Substitutions in a minibinder against a MalT-like TPR protein

A lone cysteine, set in a helix beside tyrosine side chains, marked the binding site on the target, a MalT-like TPR region domain-containing protein from Micromonosporaceae. All structures and binding effects described here were computed, and none was measured.

Target sequence: MGQFSVDTLEIVSRLRASDVDPAKFDFYTMDCYRSVGANKFARTYATEVIRASADASGVERKPMRIAEAHITLAVIDAREGDLGAAVRHGETAISAERKSLPSLLFAEKEFSSLLTKKYNREPLARSYLEAVRSIATTRPANT

Starting binder, 67 residues: MNKKISKEEAKVLIRLMWRFYEDAGGDPEEEDELYELAVELLKLIKKNKIDESVEKALKEFLEEIKS

Structure prediction before any mutation:
């Protein structure tokens, strides 16, 4: 995934090498491309994060990487006008078993904001937003 | 293949450095590495005359990691 200019290759190489977990670099890069609006690259990295987690999930992964990858895909799909796909990804993210509810709610906040701004009249968006509000005010029974 | 850093790339790298900084959790070796890389990025931003707001954002990171 060579999206970086020649000028920055040493910096990128050192960032990647500073971490023994290559999925961590992909995970952070996914988040960063989503944040700057680079939808194509963000989708590529999100897909790889999900794929890598299915093969080698374990103690070394940061919690919520798969959930945040789905949030990234939700944001991208919503930006591109595919509300159905966006909500399916968002629902997958908030329904997954996870280690940190505050981290999940922080990560999905961009998606909720986008739905409120762009899709506020859509039943699918309203249903998702209500699910998030319910999670935010309710502790899981088995914690 | 782009030779020079772009504004969008600079923004991505600054955000990456913040994410690695947050994950470092105060580890001094990781913070020292990030500081060195941020200094190198600042040199590239200045050399390529990237937007002043991006330079300011990176300087904000440098002040945080120094403190």
């Amino acid at each position: 995934m060579g999206q970086f200019s020649v000028d920055t290759l040493e910096i990128v190489s050192r960032l990647r090498a500073s971490d023994v977990d290559p999925a961590k670099f992909d995970f952070y890069t996914m988040d960063c491309y989503r944040s700057v609006g680079a939808n194509k690259f963000a989708r590529t990295y999100a897909t790889e994060v999900i794929r890598a987690s299915a093969d080698a999930s374990g103690v070394e992964r940061k919690p919520m990487r798969i959930a945040e990858a789905h949030i990234t895909l939700a944001v991208i799909d919503a930006r591109e006008g595919d509300l159905g796909a966006a909500v399916r990804h968002g629902e997958t993210a908030i329904s997954a078993e996870r280690k940190s509810l505050p981290s999940l709610l922080f990560a999905e906040k961009e998606f909720s904001s986008l739905l409120t701004k762009k899709y506020n009249r859509e039943p699918l968006a309203r249903s998702y937003l209500e699910a998030v509000r319910s999670i935010a005010t309710t502790r899981p029974a088995n914690t | 293949m782009n030779k020079k850093i772009s504004k969008e790339e600079a923004k991505v790298l600054i955000r990456l450095m913040w994410r690695f900084y947050e994950d470092a959790g105060g580890d001094p070796e990781e913070e020292d590495e990030l500081y060195e890389l941020a200094v190198e990025l600042l040199k590239l931003i200045k050399k390529n005359k990237i937007d002043e707001s991006v330079e300011k954002a990176l300087k904000e990171f440098l002040e945080e990691i120094k403190s």

In the starting model, the binder's first helix lay against target Phe4, Phe25, Tyr28 and Cys32, while its second helix covered target Ile11, Arg14 and Leu15. Its N-terminal loop made backbone hydrogen bonds with target Val6 and Asp7. Each mutant was made from, and compared with, the working design, meaning the best one up to that point. Substitutions always refer to the binder.

(1) R15L + L16V altered neighbours in the first helix, where Arg15 had touched target Cys32 and Leu16 had packed against target Phe25, Tyr28, Thr29 and Cys32. The mutant was predicted to bind better and became the working design. Both new side chains kept those partners, and binder Met17 gained contact with target Leu15. Compact hydrocarbon side chains may suit this largely nonpolar patch, although the two effects were not separated.

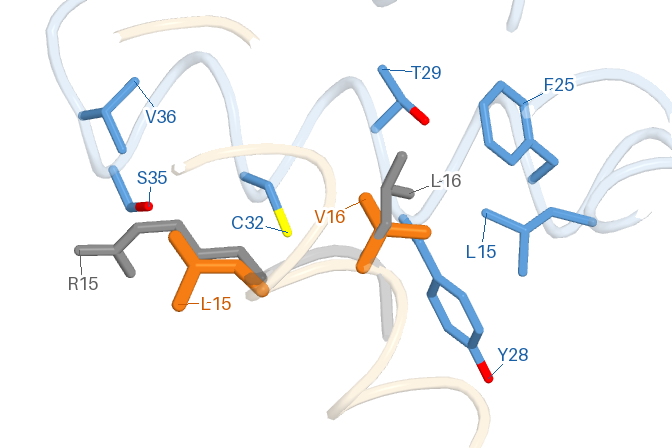
R15L + L16V near target Phe25, Tyr28 and Cys32, with old side chains in gray, new ones in orange and target residues in blue. In every panel, a dashed line is a polar contact in that particular model; a bond that most other predictions lack is treated as absent in the text.

(2) K3Y + E9K replaced Lys3, whose backbone paired with target Asp7, and Glu9 of the first helix, which packed against target Phe4 and hydrogen-bonded to target Ser5 and Thr8. The pair was expected to reduce affinity sharply, and no reliable binding geometry emerged. A glutamate can accept hydrogen bonds from hydroxyls and backbone amides, whereas lysine's ammonium group cannot, which may explain the loss.

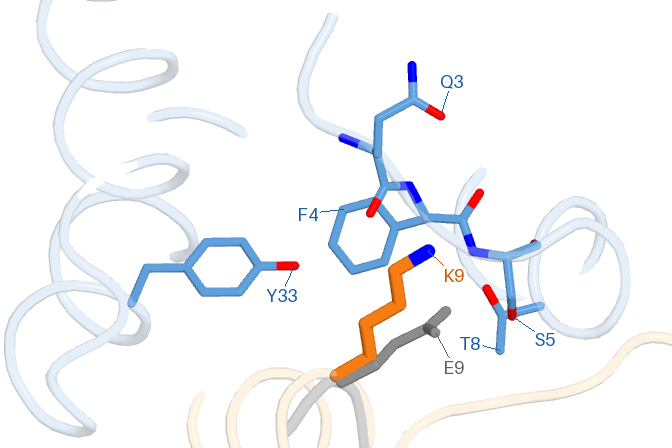
E9K overlaid on the earlier design's pose, beside target Phe4, Ser5 and Thr8.

(3) R19K + L37I involved both interface helices. Arg19 had rested on target Tyr28 and formed a salt bridge with target Asp31, while Leu37 had packed against target Ile11, Arg14 and Leu15. The modelled interface improved, and both substitutions were carried forward. Lys19 kept the bridge and also reached target Cys32, Ile37 kept the leucine's partners, and binder Val12 lost target Val36. The gain may reflect a closer fit with unchanged charge.

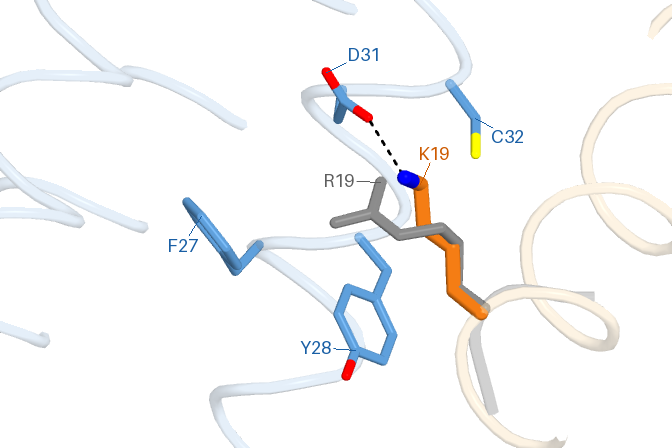
R19K with target Tyr28, Asp31 and Cys32.

(4) E9Y + E33M removed the Glu9 hydrogen bonds to target Ser5 and Thr8, along with a salt bridge from Glu33, in the second helix, to target Arg14. This mutant was a much poorer predicted binder. Tyr9 packed against target Phe4 and Val12, and Met33 against target Ser18. The binder's N-terminal loop traded its backbone bonds to target Val6 and Asp7 for one to target Gln3, suggesting that Glu9 had helped hold it in register.

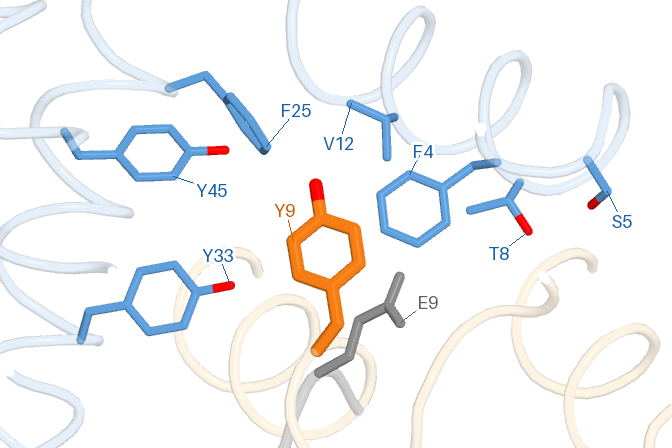
E9Y among target Phe4, Ser5, Thr8 and Val12.

(5) K4E + I5F + E9L + F20W spanned the loop and first helix. Lys4 had grazed target Ser5 and Asp7, Ile5 had touched target Thr8, Glu9 had bonded to target Ser5 and Thr8, and Phe20 had packed against target Leu15, Phe25 and Tyr28. Predicted binding was far worse, and the binder could not be placed with confidence. Leucine cannot reproduce the glutamate's hydrogen bonds, and the larger rings may have caused crowding.

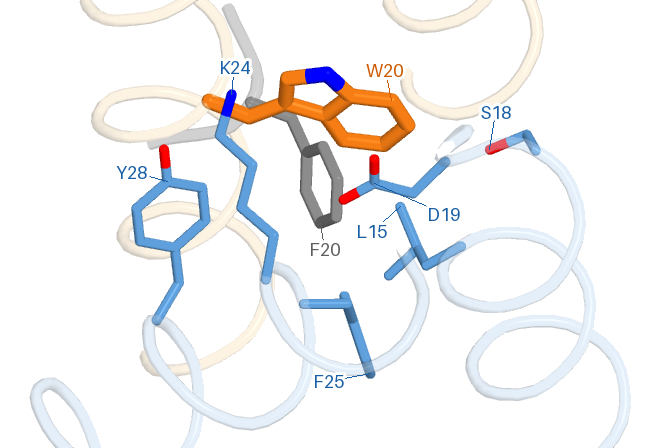
F20W with target Leu15, Lys24, Phe25 and Tyr28.

(6) E8I + E30K + E33Y + E52K replaced four glutamates. Glu8 had brushed target Ala38 and Phe41, Glu33 had paired with target Arg14, and the other two had no stable target contact. The set was expected to enhance affinity and entered the working design. Tyr33 packed against target Arg14 and Ser18 and hydrogen-bonded to the arginine's backbone, while binder Val12 gained target Cys32. Ile8 made only glancing contacts, and the lysines none that lasted. The tyrosine was a plausible contributor, but so was the binder's more positive charge.

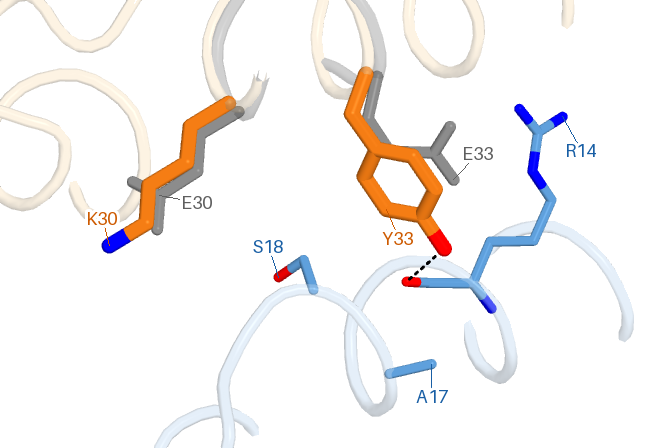
E33Y and E30K, shown with target Arg14, Ala17 and Ser18.

(7) K4Y + E9F + V12W + L13I changed the loop's lightly engaged Lys4 and the hydrogen-bonding Glu9, together with Val12, which touched target Cys32, Tyr33 and Val36, and Leu13, which touched target Phe4, Thr8 and Phe25. The modelled interface deteriorated severely, leaving no dependable pose. Phe9 lacked a hydrogen-bonding side chain, and tryptophan may have been too large for the valine's space.

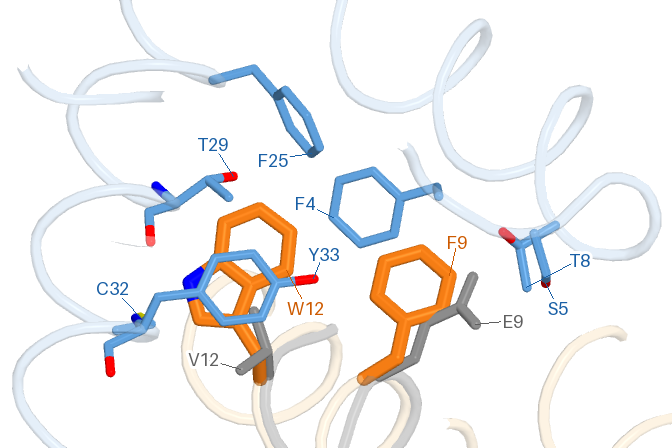
E9F and V12W overlaid on the earlier design's pose, near target Phe4, Thr8, Cys32 and Tyr33.

(8) V16Y + K19I replaced the valine facing target Phe25, Tyr28, Thr29 and Cys32 and the lysine paired with target Asp31. The mutant was predicted to bind much worse, and its placement was uncertain. Tyrosine probably overfilled the space at position 16, and isoleucine offered the target's aspartate no polar partner.

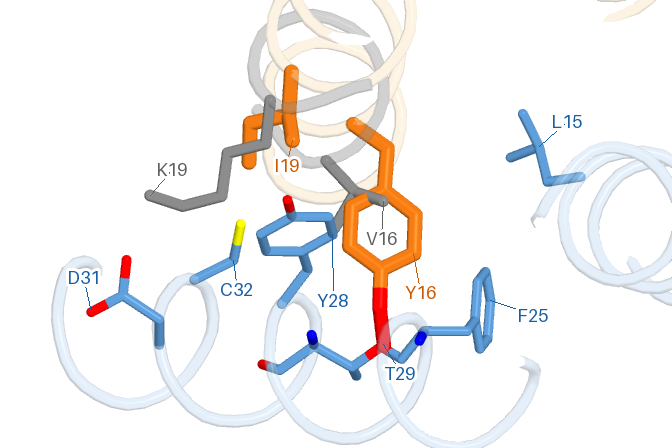
V16Y + K19I with target Phe25, Tyr28, Asp31 and Cys32.

(9) L13P + N48V altered Leu13, packed against target Phe4, Thr8 and Phe25, and Asn48, a second-helix residue in marginal contact with target Asp7. A large reduction in affinity was expected. The binder shifted, bringing Pro13 against target Thr8 and Leu9 and Val48 against target Phe4, and its loop lost the backbone bonds to target Val6 and Asp7. Proline lacks the amide hydrogen that a helix needs and may have distorted the first helix.

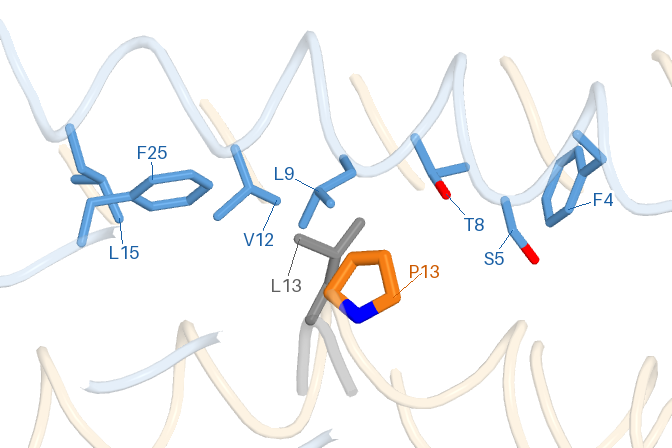
L13P with target Phe4, Thr8, Leu9 and Phe25.

(10) N2Q + K4R lay in the N-terminal loop, where Asn2 paired through its backbone with target Val6 and Lys4 skimmed target Ser5 and Asp7. Predicted binding was essentially unchanged, and the working design was retained. Gln2 and Arg4 repeated the earlier contacts, as might be anticipated when similar side chains are exchanged in a segment held mainly by its backbone.

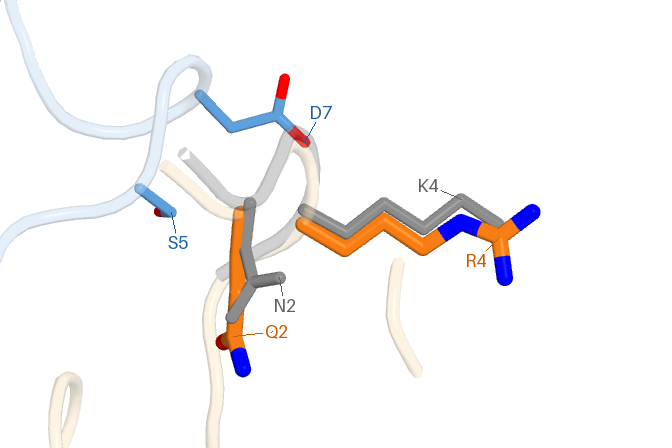
N2Q + K4R beside target Ser5 and Asp7.

(11) K3H + V12N + Y33W + L44M changed Lys3, backbone-bonded to target Asp7; Val12, against target Cys32, Tyr33 and Val36; Tyr33, on target Arg14 and Ser18; and Leu44, over target Asp7 and Thr8. The result was a far poorer predicted binder. His3 and Met44 preserved their contacts, but Asn12 touched only target Tyr33. Trp33 added target Leu15 while losing the hydrogen bond to target Arg14, and binder Glu40 left target Ile11. A polar amide in the valine's nonpolar site was one likely cost.

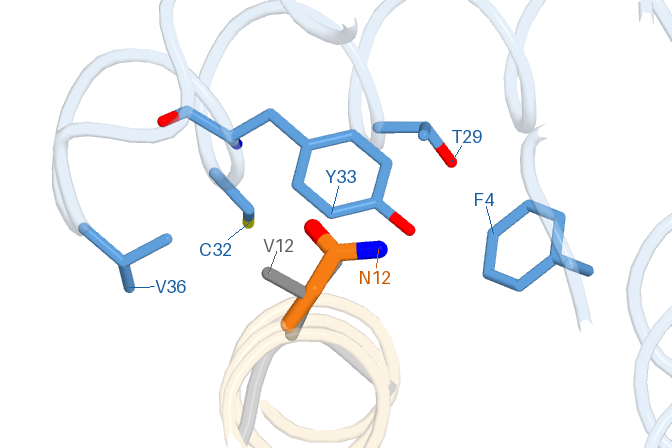
V12N with target Cys32, Tyr33 and Val36.

(12) N2P + V16L + K19Y + D51E affected Asn2, backbone-bonded to target Val6; Val16, against target Phe25, Tyr28, Thr29 and Cys32; Lys19, bridged to target Asp31; and Asp51, which had no lasting contact. Expected affinity stayed about level, and the mutant was not adopted. Pro2 and Leu16 kept the same partners, while Tyr19 replaced the salt bridge with a hydrogen bond. Binder Val12 gained target Phe4, and binder Phe20 lost target Lys24. A neutral donor apparently could serve target Asp31, unless opposing effects cancelled.

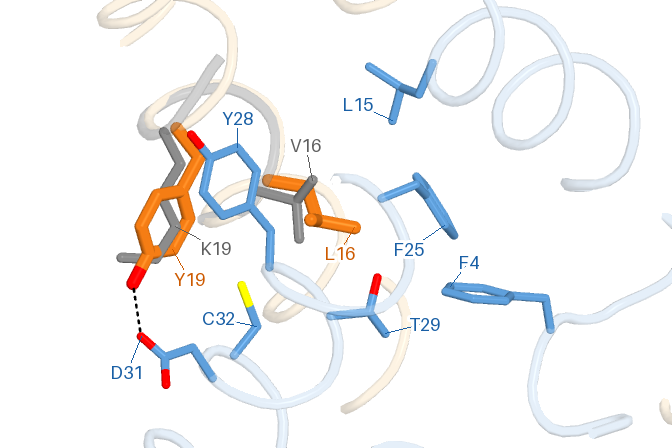
V16L and K19Y with target Phe25, Tyr28, Asp31 and Cys32.

(13) F20D + L34I replaced Phe20, by then packed against target Lys24, Phe25 and Tyr28, and Leu34, a second-helix residue just reaching target Leu15. The mutant was predicted to bind far worse and had no well-defined pose. Aspartate would remove the aromatic packing and put a negative charge near target Asp19, a likelier cause than the conservative change at position 34.

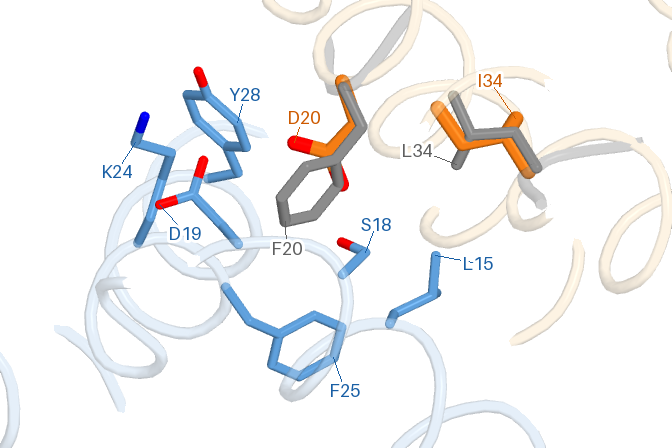
F20D + L34I overlaid on the earlier design's pose, near target Leu15, Asp19, Phe25 and Tyr28.

(14) E9Y + F20S changed both ends of the first helix's contact face, where Glu9 bonded to target Ser5 and Thr8 and Phe20 met target Lys24, Phe25 and Tyr28. The modelled interface deteriorated greatly, and no trustworthy arrangement was found. Losing polar bonds at one end and ring packing at the other probably left the helix poorly held.

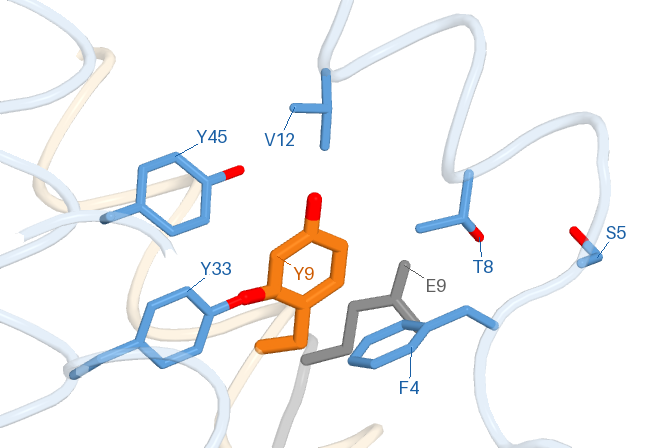
E9Y beside target Phe4, Ser5 and Thr8.

(15) E9Y + L44N replaced two residues that met target Thr8, Glu9 by hydrogen bonding and Leu44 by packing that extended to target Asp7. The combination was expected to reduce affinity steeply. Both new side chains made only faint contact, and the binder's loop again lost its backbone bonds to target Val6 and Asp7. The parallel with mutant 4 pointed to the shared E9Y, although it was never tested alone.

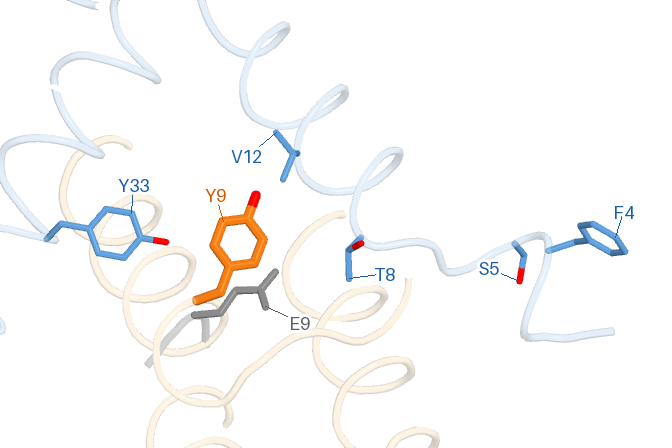
E9Y with target Ser5, Thr8, Val12 and Tyr33.

(16) F20M + E40D altered Phe20, against target Lys24, Phe25 and Tyr28, and Glu40, which rested on target Ile11 from the second helix. This was a poorer predicted binder. Met20 touched target Leu15 and Tyr28 but not Lys24 or Phe25. Asp40 left target Ile11 for a salt bridge with target Arg14, which binder Glu36 lost. Packing thus seemed to have been given up for a bridge that merely changed hands.

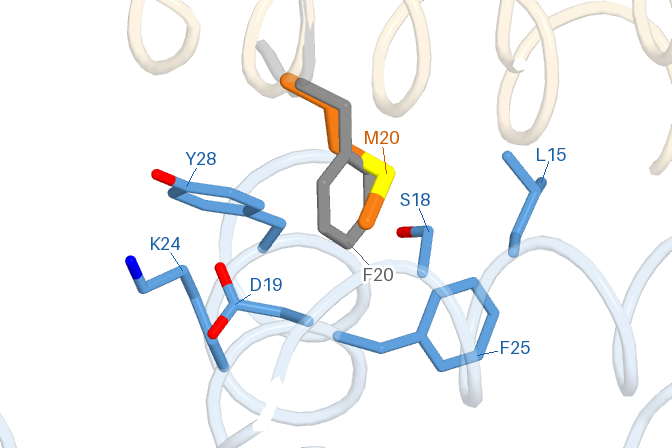
F20M with target Leu15, Lys24, Phe25 and Tyr28.

(17) I5T + L15F replaced Ile5, on target Thr8, and Leu15, on target Cys32. Binding was predicted to be much worse. Thr5 added hydrogen bonds to target Ser5 and Asp7, and Phe15 still touched target Cys32. However, binder Glu9 lost target Thr8 and binder Val16 lost target Cys32. The new polar contacts apparently did not compensate, though the contacts alone did not account for so large a decline.

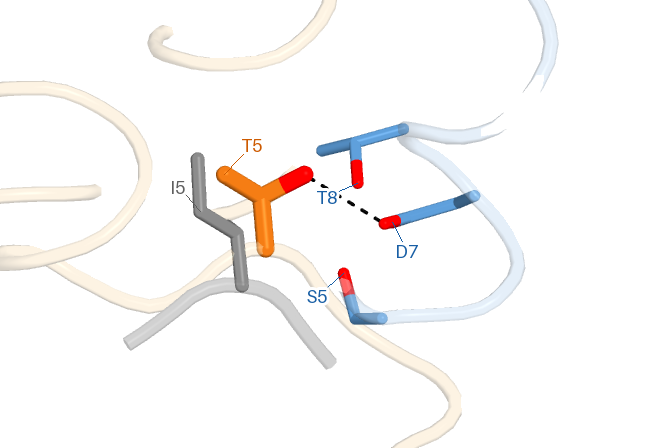
I5T with target Ser5, Asp7 and Thr8.

The best design overall was mutant 6, carrying E8I + R15L + L16V + R19K + E30K + E33Y + L37I + E52K. It had a confidently modelled interface and was predicted to bind far better than the starting binder.

Final sequence: MNKKISKIEAKVLILVMWKFYEDAGGDPEKEDYLYEIAVELLKLIKKNKIDKSVEKALKEFLEEIKS

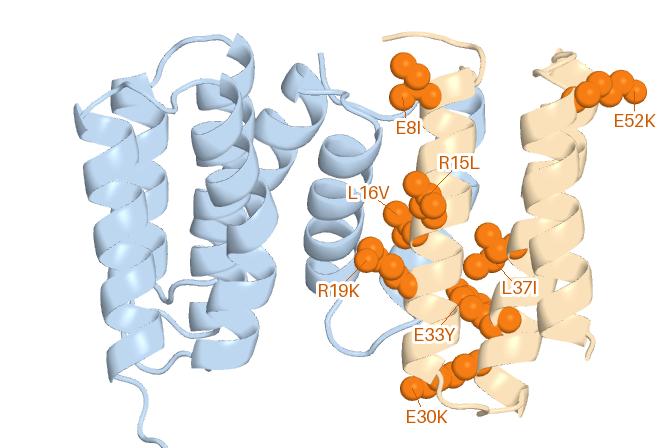
The final complex, with the target in pale blue, the binder in pale orange and side chains that differ from the start as orange spheres.

For this target, the predictions favored a glutamate at binder position 9, bonded to target Ser5 and Thr8, beside a loop paired with the backbone of target Val6 and Asp7. Along the first helix they favored aliphatic side chains at 12, 13, 15 and 16 to cover target Phe4, Phe25 and Cys32, a lysine or possibly tyrosine at 19 for target Asp31, and phenylalanine at 20 against target Phe25 and Tyr28. Binder Asp23 paired with target Lys24, though close to the like-charged Asp19. On the second helix, the favored design placed Tyr33 and Glu36 at target Arg14, with Ile37, Glu40, Leu41 and Leu44 along target Leu15, Ile11 and Thr8.

Since every mutant combined substitutions, individual roles remained inferences. With that limit, the predictions argued against replacing binder Glu9 or Phe20, placing aromatic rings at 12, 15 or 16, putting polar side chains at 5, 12 or 44, and introducing proline within the first helix.